# Designing a minibinder for a stress-response A/B barrel protein

The target is a stress-response A/B barrel domain-containing protein from Sordariomycetes.

Target sequence: MSSRLIHRVTMFKVQGADNQAQLLAAYDKLAKEQKRHGKPYIAYLCAGRSNREDPRNKGYTLVAHTKFRTMEDMRFYDNECEAHQELKALVKGLGVEAPLTVYFDGTPIVDLTHA

Starting binder: GKEVSYNAYLNGEYFAYIPVDLKDDGRINVYTYIDELDEKKFKKKEKAAKKIVKKIIKKYNPKSAKAYYTTVI

This is the structural model for those sequences.
């Protein structure tokens, strides 16, 4: 039986390779420092640059994908997580425009990563 | 529990999404996601959102309420 996770995707219009590298490093730091009740709580975290030449990206240059076991964990991430607050402070300093944030719950329809 | 939500506008322009978690025991959590990254503009929008959130809390008359304000990131 597939488990239901809360998926959260944030896309950024971050111009410049140096700014993009800073944001990727901030996601690395988030991965190391994130905790709720003293323990890691983010079930999955992946961040990466979009392909610069694909026009379907609509100017979004960097994407972060997180998964949470519960809505409460995602609300904590959004509103209380100290590590995430540090990342938000960095983003505010990078001149990012119009970030797009989407979240949804669901189960994997196909998952070949656990063969 | 169940969730309801509000969209907030300032001078006719959308600026925040406000989901409200209505807990089974009569508590509520009100989350405000403000679509603004500039700190000064965020503070203005946060002040406007707090007025809206006070009205939402009064509407539900809960046992207790927690309110949160953050950007869309």
């Amino acid at each position: 039986m597939s488990s239901r996770l809360i998926h959260r995707v944030t896309m950024f219009k971050v111009q410049g390779a140096d700014n993009q590298a800073q944001l990727l490093a901030a996601y690395d730091k988030l991965a190391k420092e994130q905790k709720r009740h003293g323990k890691p709580y983010i079930a999955y975290l992946c961040a990466g640059r979009s392909n610069r030449e694909d026009p379907r990206n609509k100017g979004y240059t960097l994407v972060a994908h997180t998964k949470f076991r519960t809505m409460e964990d995602m609300r904590f991430y959004d509103n209380e997580c100290e590590a995430h607050q540090e990342l938000k402070a960095l983003v505010k300093g990078l001149g990012v425009e119009a970030p797009l944030t989407v979240y949804f719950d669901g189960t994997p329809i196909v998952d070949l990563t656990h063969a | 529990g169940k969730e309801v939500s509000y969209n907030a506008y300032l001078n006719g322009e959308y600026f925040a999404y406000i989901p409200v978690d209505l807990k089974d025991d009569g508590r509520i959590n009100v989350y405000t996601y403000i679509d603004e990254l500039d700190e000064k503009k965020f503070k203005k929008k946060e002040k406007a959102a707090k007025k809206i959130v006070k009205k939402i809390i009064k509407k539900y008359n809960p046992k207790s309420a927690k309110a949160y304000y953050t950007t869309v990131i």

All structures and binding outcomes here are computed, not measured.

## Leu37Gly + Ile73Val

What happens when two binder side chains shrink? Leu37, in a loop, rests against the target's Val96 and Pro99. The terminal Ile73 meets target Phe12, Lys88 and Val91, and its backbone hydrogen-bonds to Arg8.

Computed binding is about the same, so the starting design remains the current lead. Gly37 only grazes the target, while Val73 keeps those contacts and adds Pro99. Neither site seems to need its full bulk.

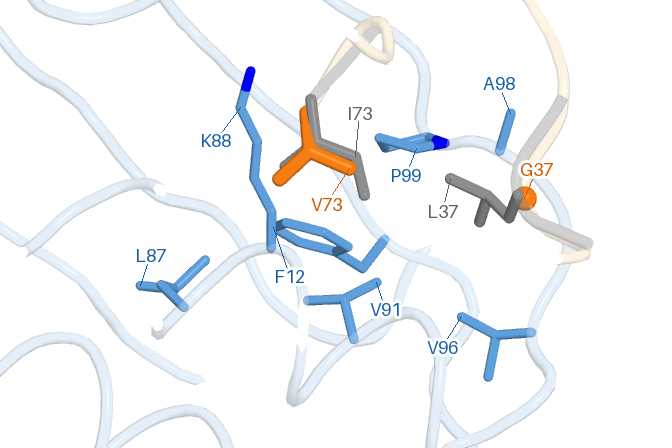
Ile73Val and Leu37Gly near target Phe12, Lys88, Val91, Val96 and Pro99, with old side chains gray, new ones orange and target residues blue. In every panel, a dashed line is a polar contact in that particular model; a bond that most other predictions lack is treated as absent in the text.

## Tyr31Phe + Glu39Gln

Do a hydroxyl and a charge matter? The binder's strand residue Tyr31 lies against target Arg75 and Asn79, and its helical Glu39 forms a salt bridge with target Lys92.

Predicted binding hardly moves, and neither change is kept. Phe31 preserves both contacts, while Gln39 loses its hold on the target. Both hydroxyl and salt bridge appear dispensable.

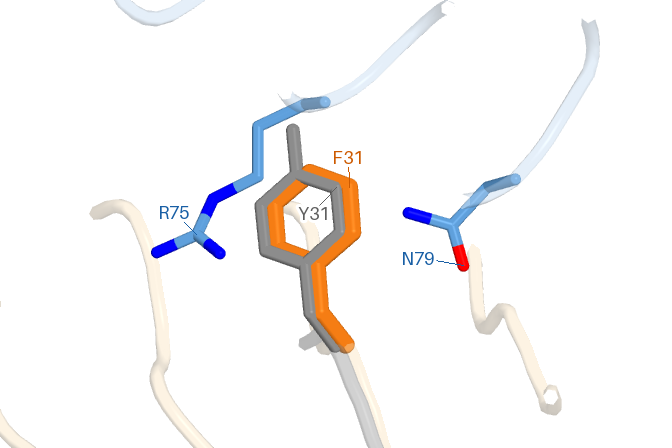
Tyr31Phe beside target Arg75 and Asn79.

## Tyr31Val + Glu39Lys

What if the ring against target Arg75 and Asn79 becomes valine, and the partner of target Lys92 turns positive?

The variant is predicted to bind far more weakly and is dropped. It cannot be placed reliably on the target. Valine may cover too little surface, or Lys39 may repel Lys92.

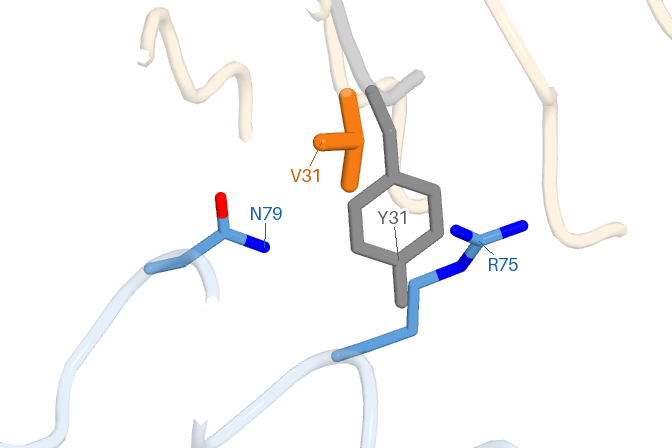
Tyr31Val with target Arg75 and Asn79.

## Lys23Arg + Leu37Lys

Can the binder's Lys23, a strand residue brushing target Glu72, become arginine while Leu37, against target Val96 and Pro99, becomes lysine?

Computed binding goes down sharply, and the current lead stands. No dependable complex emerges. A charge beside nonpolar residues is a plausible cause, though Arg23 may contribute.

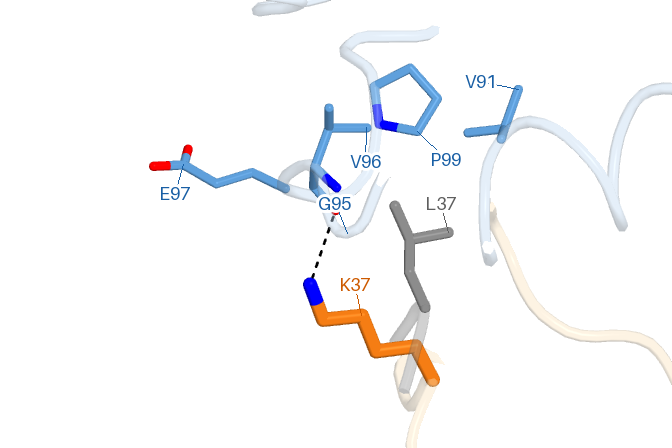
Leu37Lys near target Val91, Val96, Glu97 and Pro99.

## Lys23Tyr + Tyr68Phe

How does the binder respond to a ring replacing Lys23, at the edge of target Glu72, and to losing the hydroxyl of Tyr68, which lies against target Asn79 and Glu80?

The pair is expected to make little difference and is not kept. Tyr23 still only skims Glu72, and Phe68 retains both neighbors, suggesting that the ring supplies the contact at 68.

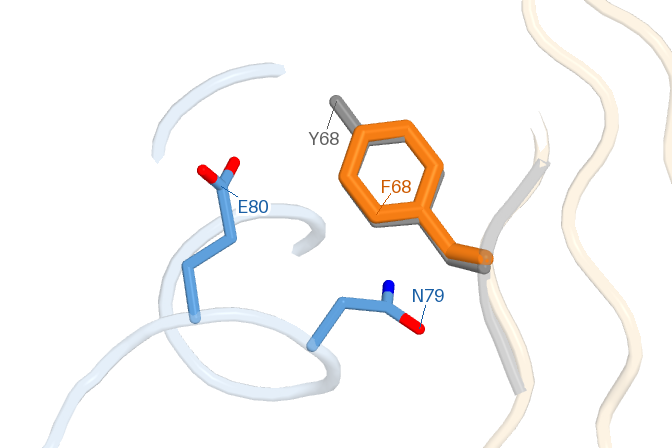
Tyr68Phe beside target Asn79 and Glu80.

## Lys23Arg + Thr70His

The binder's Thr70, on a strand, hydrogen-bonds to target Lys88 and the backbone of Asp78. Can histidine take over, with arginine replacing the peripheral Lys23?

This is expected to hurt greatly, so both changes are discarded. The binding arrangement becomes uncertain. A bulky ring may not fit where a small hydroxyl bridges two partners, but Arg23 is again a possible culprit.

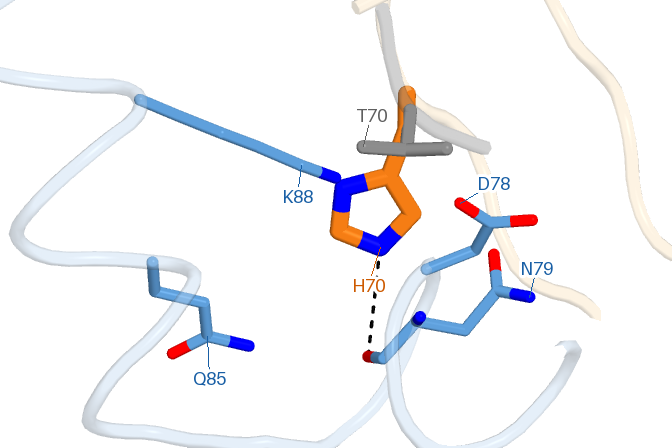
Thr70His among target Asp78, Asn79, Gln85 and Lys88.

## Tyr31Asp + Tyr33Glu

Would acids suit the target's Arg75? Binder Tyr31 lies against it and Asn79, while Tyr33 touches and hydrogen-bonds to both Arg75 and target Asp78.

Computed binding goes down, leaving the current lead in place. There is no trustworthy model of the contacts. Probably the acids cannot replace two broad rings, and Glu33 may repel Asp78.

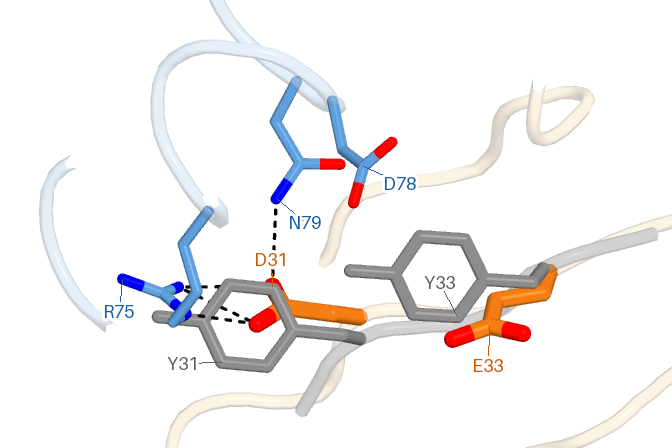
Tyr31Asp and Tyr33Glu by target Arg75, Asp78 and Asn79.

## Glu39Arg + Ile73His

What follows if binder Glu39, paired with target Lys92, becomes arginine, and Ile73, nestled against target Phe12, Lys88 and Val91, becomes histidine?

Weaker binding is predicted, and the variant is set aside. Its position on the target is unresolved. Arg39 could repel Lys92, and the polar histidine could suit the greasy site poorly.

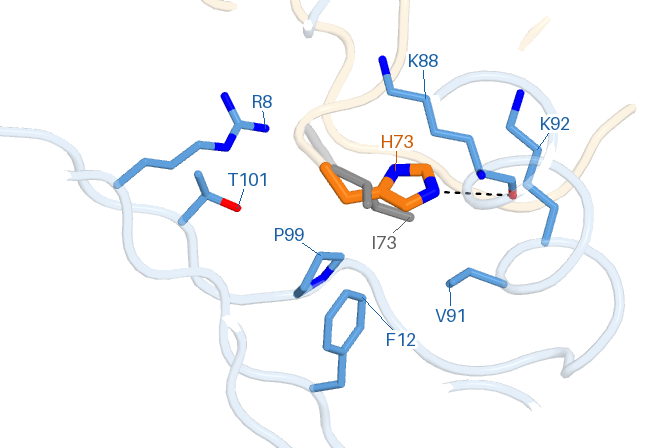
Ile73His amid target Arg8, Phe12, Lys88, Val91 and Pro99.

## Tyr31Glu + Tyr33Arg

Could the binder's two tyrosines over target Arg75, Asp78 and Asn79 give way to one acid and one base?

The predicted loss of binding is large, and the tyrosines stay. No convincing complex forms. Although the new charges could pair with Arg75 and Asp78, flexible chains seem poor substitutes for rings here.

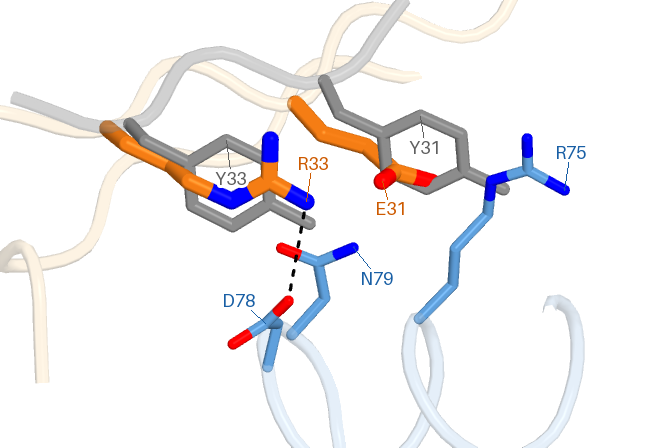
Tyr33Arg and Tyr31Glu by target Arg75, Asp78 and Asn79.

## Tyr60Phe + Thr71Asp

Binder Tyr60 sits in the helix with no lasting target contact, and the loop residue Thr71 just reaches target Lys88 and Lys92. What do phenylalanine and aspartate do there?

The variant is predicted to bind far more tightly and becomes the current lead. Asp71 settles against both lysines and forms a salt bridge with each, while Phe60 stays off the interface. An acid between two positive charges is the likely explanation, although neither change is tested alone.

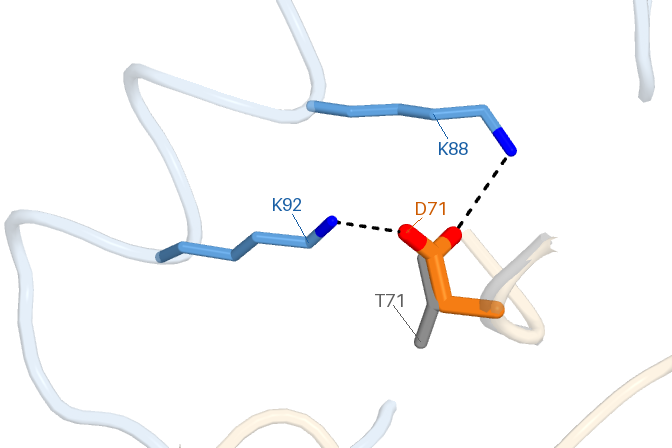
Thr71Asp beside target Lys88 and Lys92.

## Lys23Gln + Asp71Glu

Does the acid's length matter? Binder Asp71 pairs with target Lys88 and Lys92, while Lys23, here turned to glutamine, brushes target Glu72.

These changes are expected to hurt and are not carried forward. Glu71 keeps both salt bridges but fits less closely against Lys88, and binder Ile73 loses its backbone hydrogen bond to that lysine. Gln23 makes no consistent contact. The extra methylene may displace the binder's tail.

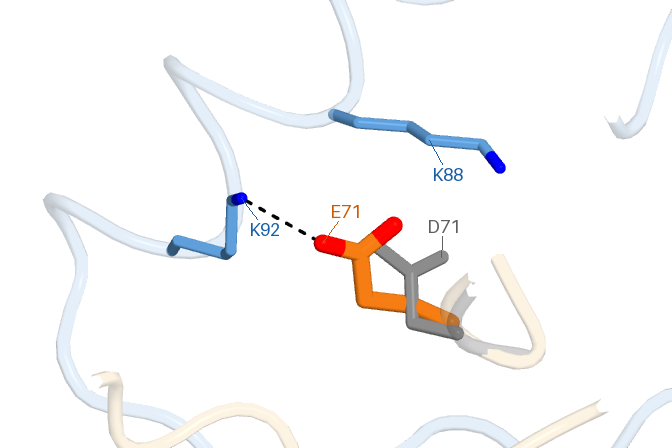
Asp71Glu with target Lys88 and Lys92.

## Glu3Met + Leu37Lys

What if binder Glu3, salt-bridged to target Arg75, loses its charge while Leu37, now against target Val96, Glu97 and Ala98, gains one?

Computed binding falls steeply, and the current lead holds. The model finds no reliable placement. A second large drop with Lys37 casts suspicion on it, though Met3 also removes a salt bridge.

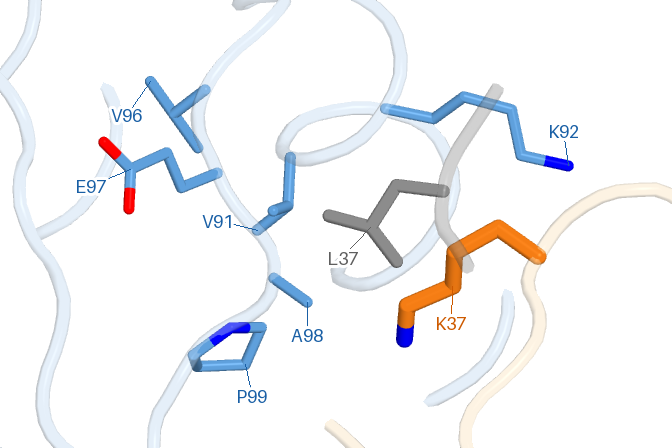
Leu37Lys near target Lys92, Val96, Glu97 and Ala98.

## Lys50Glu + Val72Asn

Binder Lys50, in the helix, has no regular target partner. Val72 touches target Pro99, and its backbone hydrogen-bonds to Thr101. What comes of reversing the first one's charge and making the second polar?

Computed binding goes up, making this the current lead. Asn72 keeps the same interactions and Glu50 adds none, so the contacts do not explain the gain.

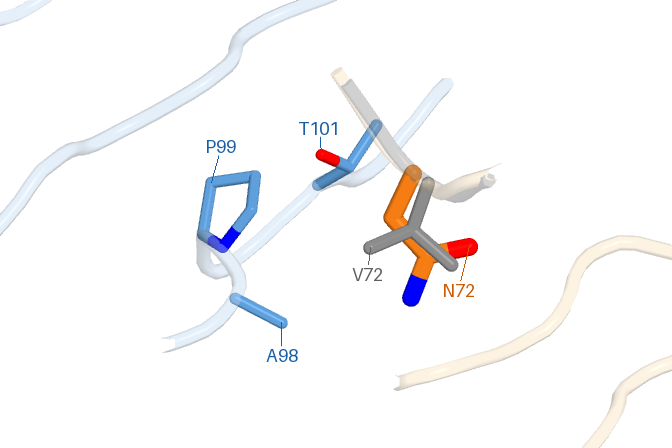
Val72Asn near target Ala98, Pro99 and Thr101.

## Tyr17His + Glu36Arg

In the current lead, the strand residue Tyr17 touches and hydrogen-bonds to target Tyr103, while the loop residue Glu36 grazes target Ala98. Can histidine and arginine stand in?

Much weaker binding is predicted, and both are rejected. His17 no longer holds Tyr103, and Arg36 remains marginal. The shorter ring probably cannot reach, though the charge reversal may also matter.

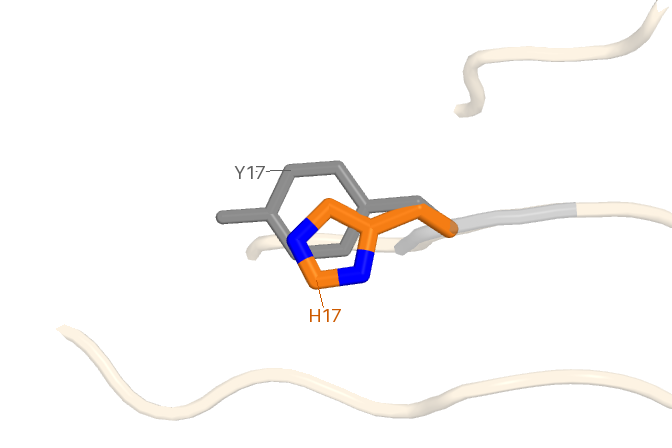
Tyr17His, with the old binder laid onto the new pose and no target residue close enough to draw.

## Tyr31Asp + Leu37Tyr

How about removing the binder's ring against target Arg75 and Asn79, and adding one at Leu37, which now touches target Lys92, Val96, Glu97 and Ala98?

The combination is expected to hurt considerably and is not kept. Asp31 forms a salt bridge with Arg75, but binder Glu3 loses its own, and the Tyr17 hydrogen bond to target Tyr103 disappears. Tyr37 meets only Ala98 and Pro99. The binder seems to shift, at a cost that one new ion pair cannot repay.

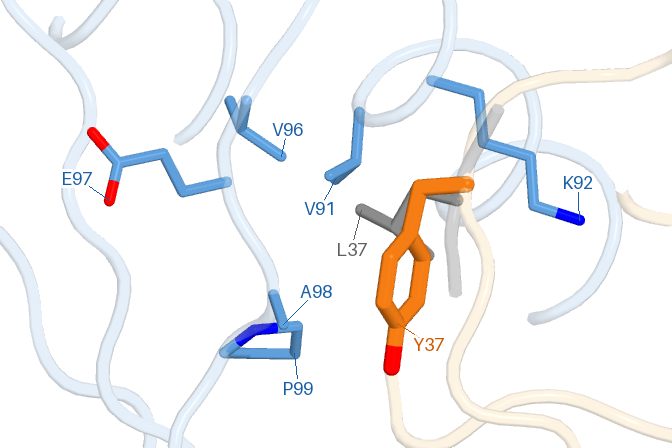
Leu37Tyr near target Lys92, Val96, Ala98 and Pro99.

## Lys23Tyr + Leu37Phe

Would phenylalanine suit Leu37's place against target Lys92, Val96, Glu97 and Ala98, alongside tyrosine at Lys23, now out of regular contact?

Computed binding goes down a long way, and the current lead stays. Phe37 adds target Val91 and Pro99, and Tyr23 skims Glu72. However, binder Asn72 loses Pro99, and Ile73 loses its backbone hydrogen bond to Lys88. Since Tyr23 was tolerated earlier, the likelier cause is Phe37 crowding the binder's tail.

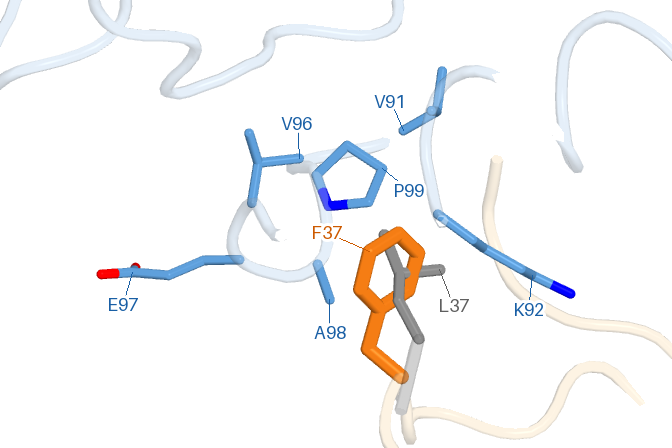
Leu37Phe among target Val91, Lys92, Val96 and Pro99.

## The final design

The best design carries Lys50Glu + Tyr60Phe + Thr71Asp + Val72Asn and is predicted to bind far more tightly than the start.

Final binder: GKEVSYNAYLNGEYFAYIPVDLKDDGRINVYTYIDELDEKKFKKKEKAAEKIVKKIIKKFNPKSAKAYYTDNI

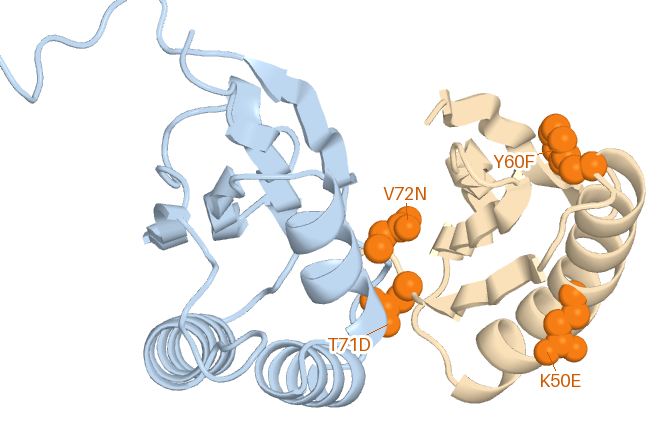
The whole final complex, target pale blue and binder pale orange, with side chains that differ from the start as orange spheres.

## What this target wants

The predictions favor a closely fitted binder tail: a small hydrogen-bonding Thr70, a short acid at 71 between target Lys88 and Lys92, and an aliphatic residue at 73 against target Phe12 and Val91. The backbone at 72 and 73 bonds to target Thr101, Arg8 and Lys88.

They also favor aromatic rings at binder positions 31, 33 and 68, over the target's Arg75 to Glu80, with Glu3 pairing with Arg75 and Tyr17 reaching Tyr103. Position 37 suits leucine and tolerates glycine.

With the caution that every change came in a pair, the predictions argue against lysine or rings at 37, positive charge at 39, histidine at 17, 70 or 73, a longer acid at 71, and charges in place of the rings at 31 and 33.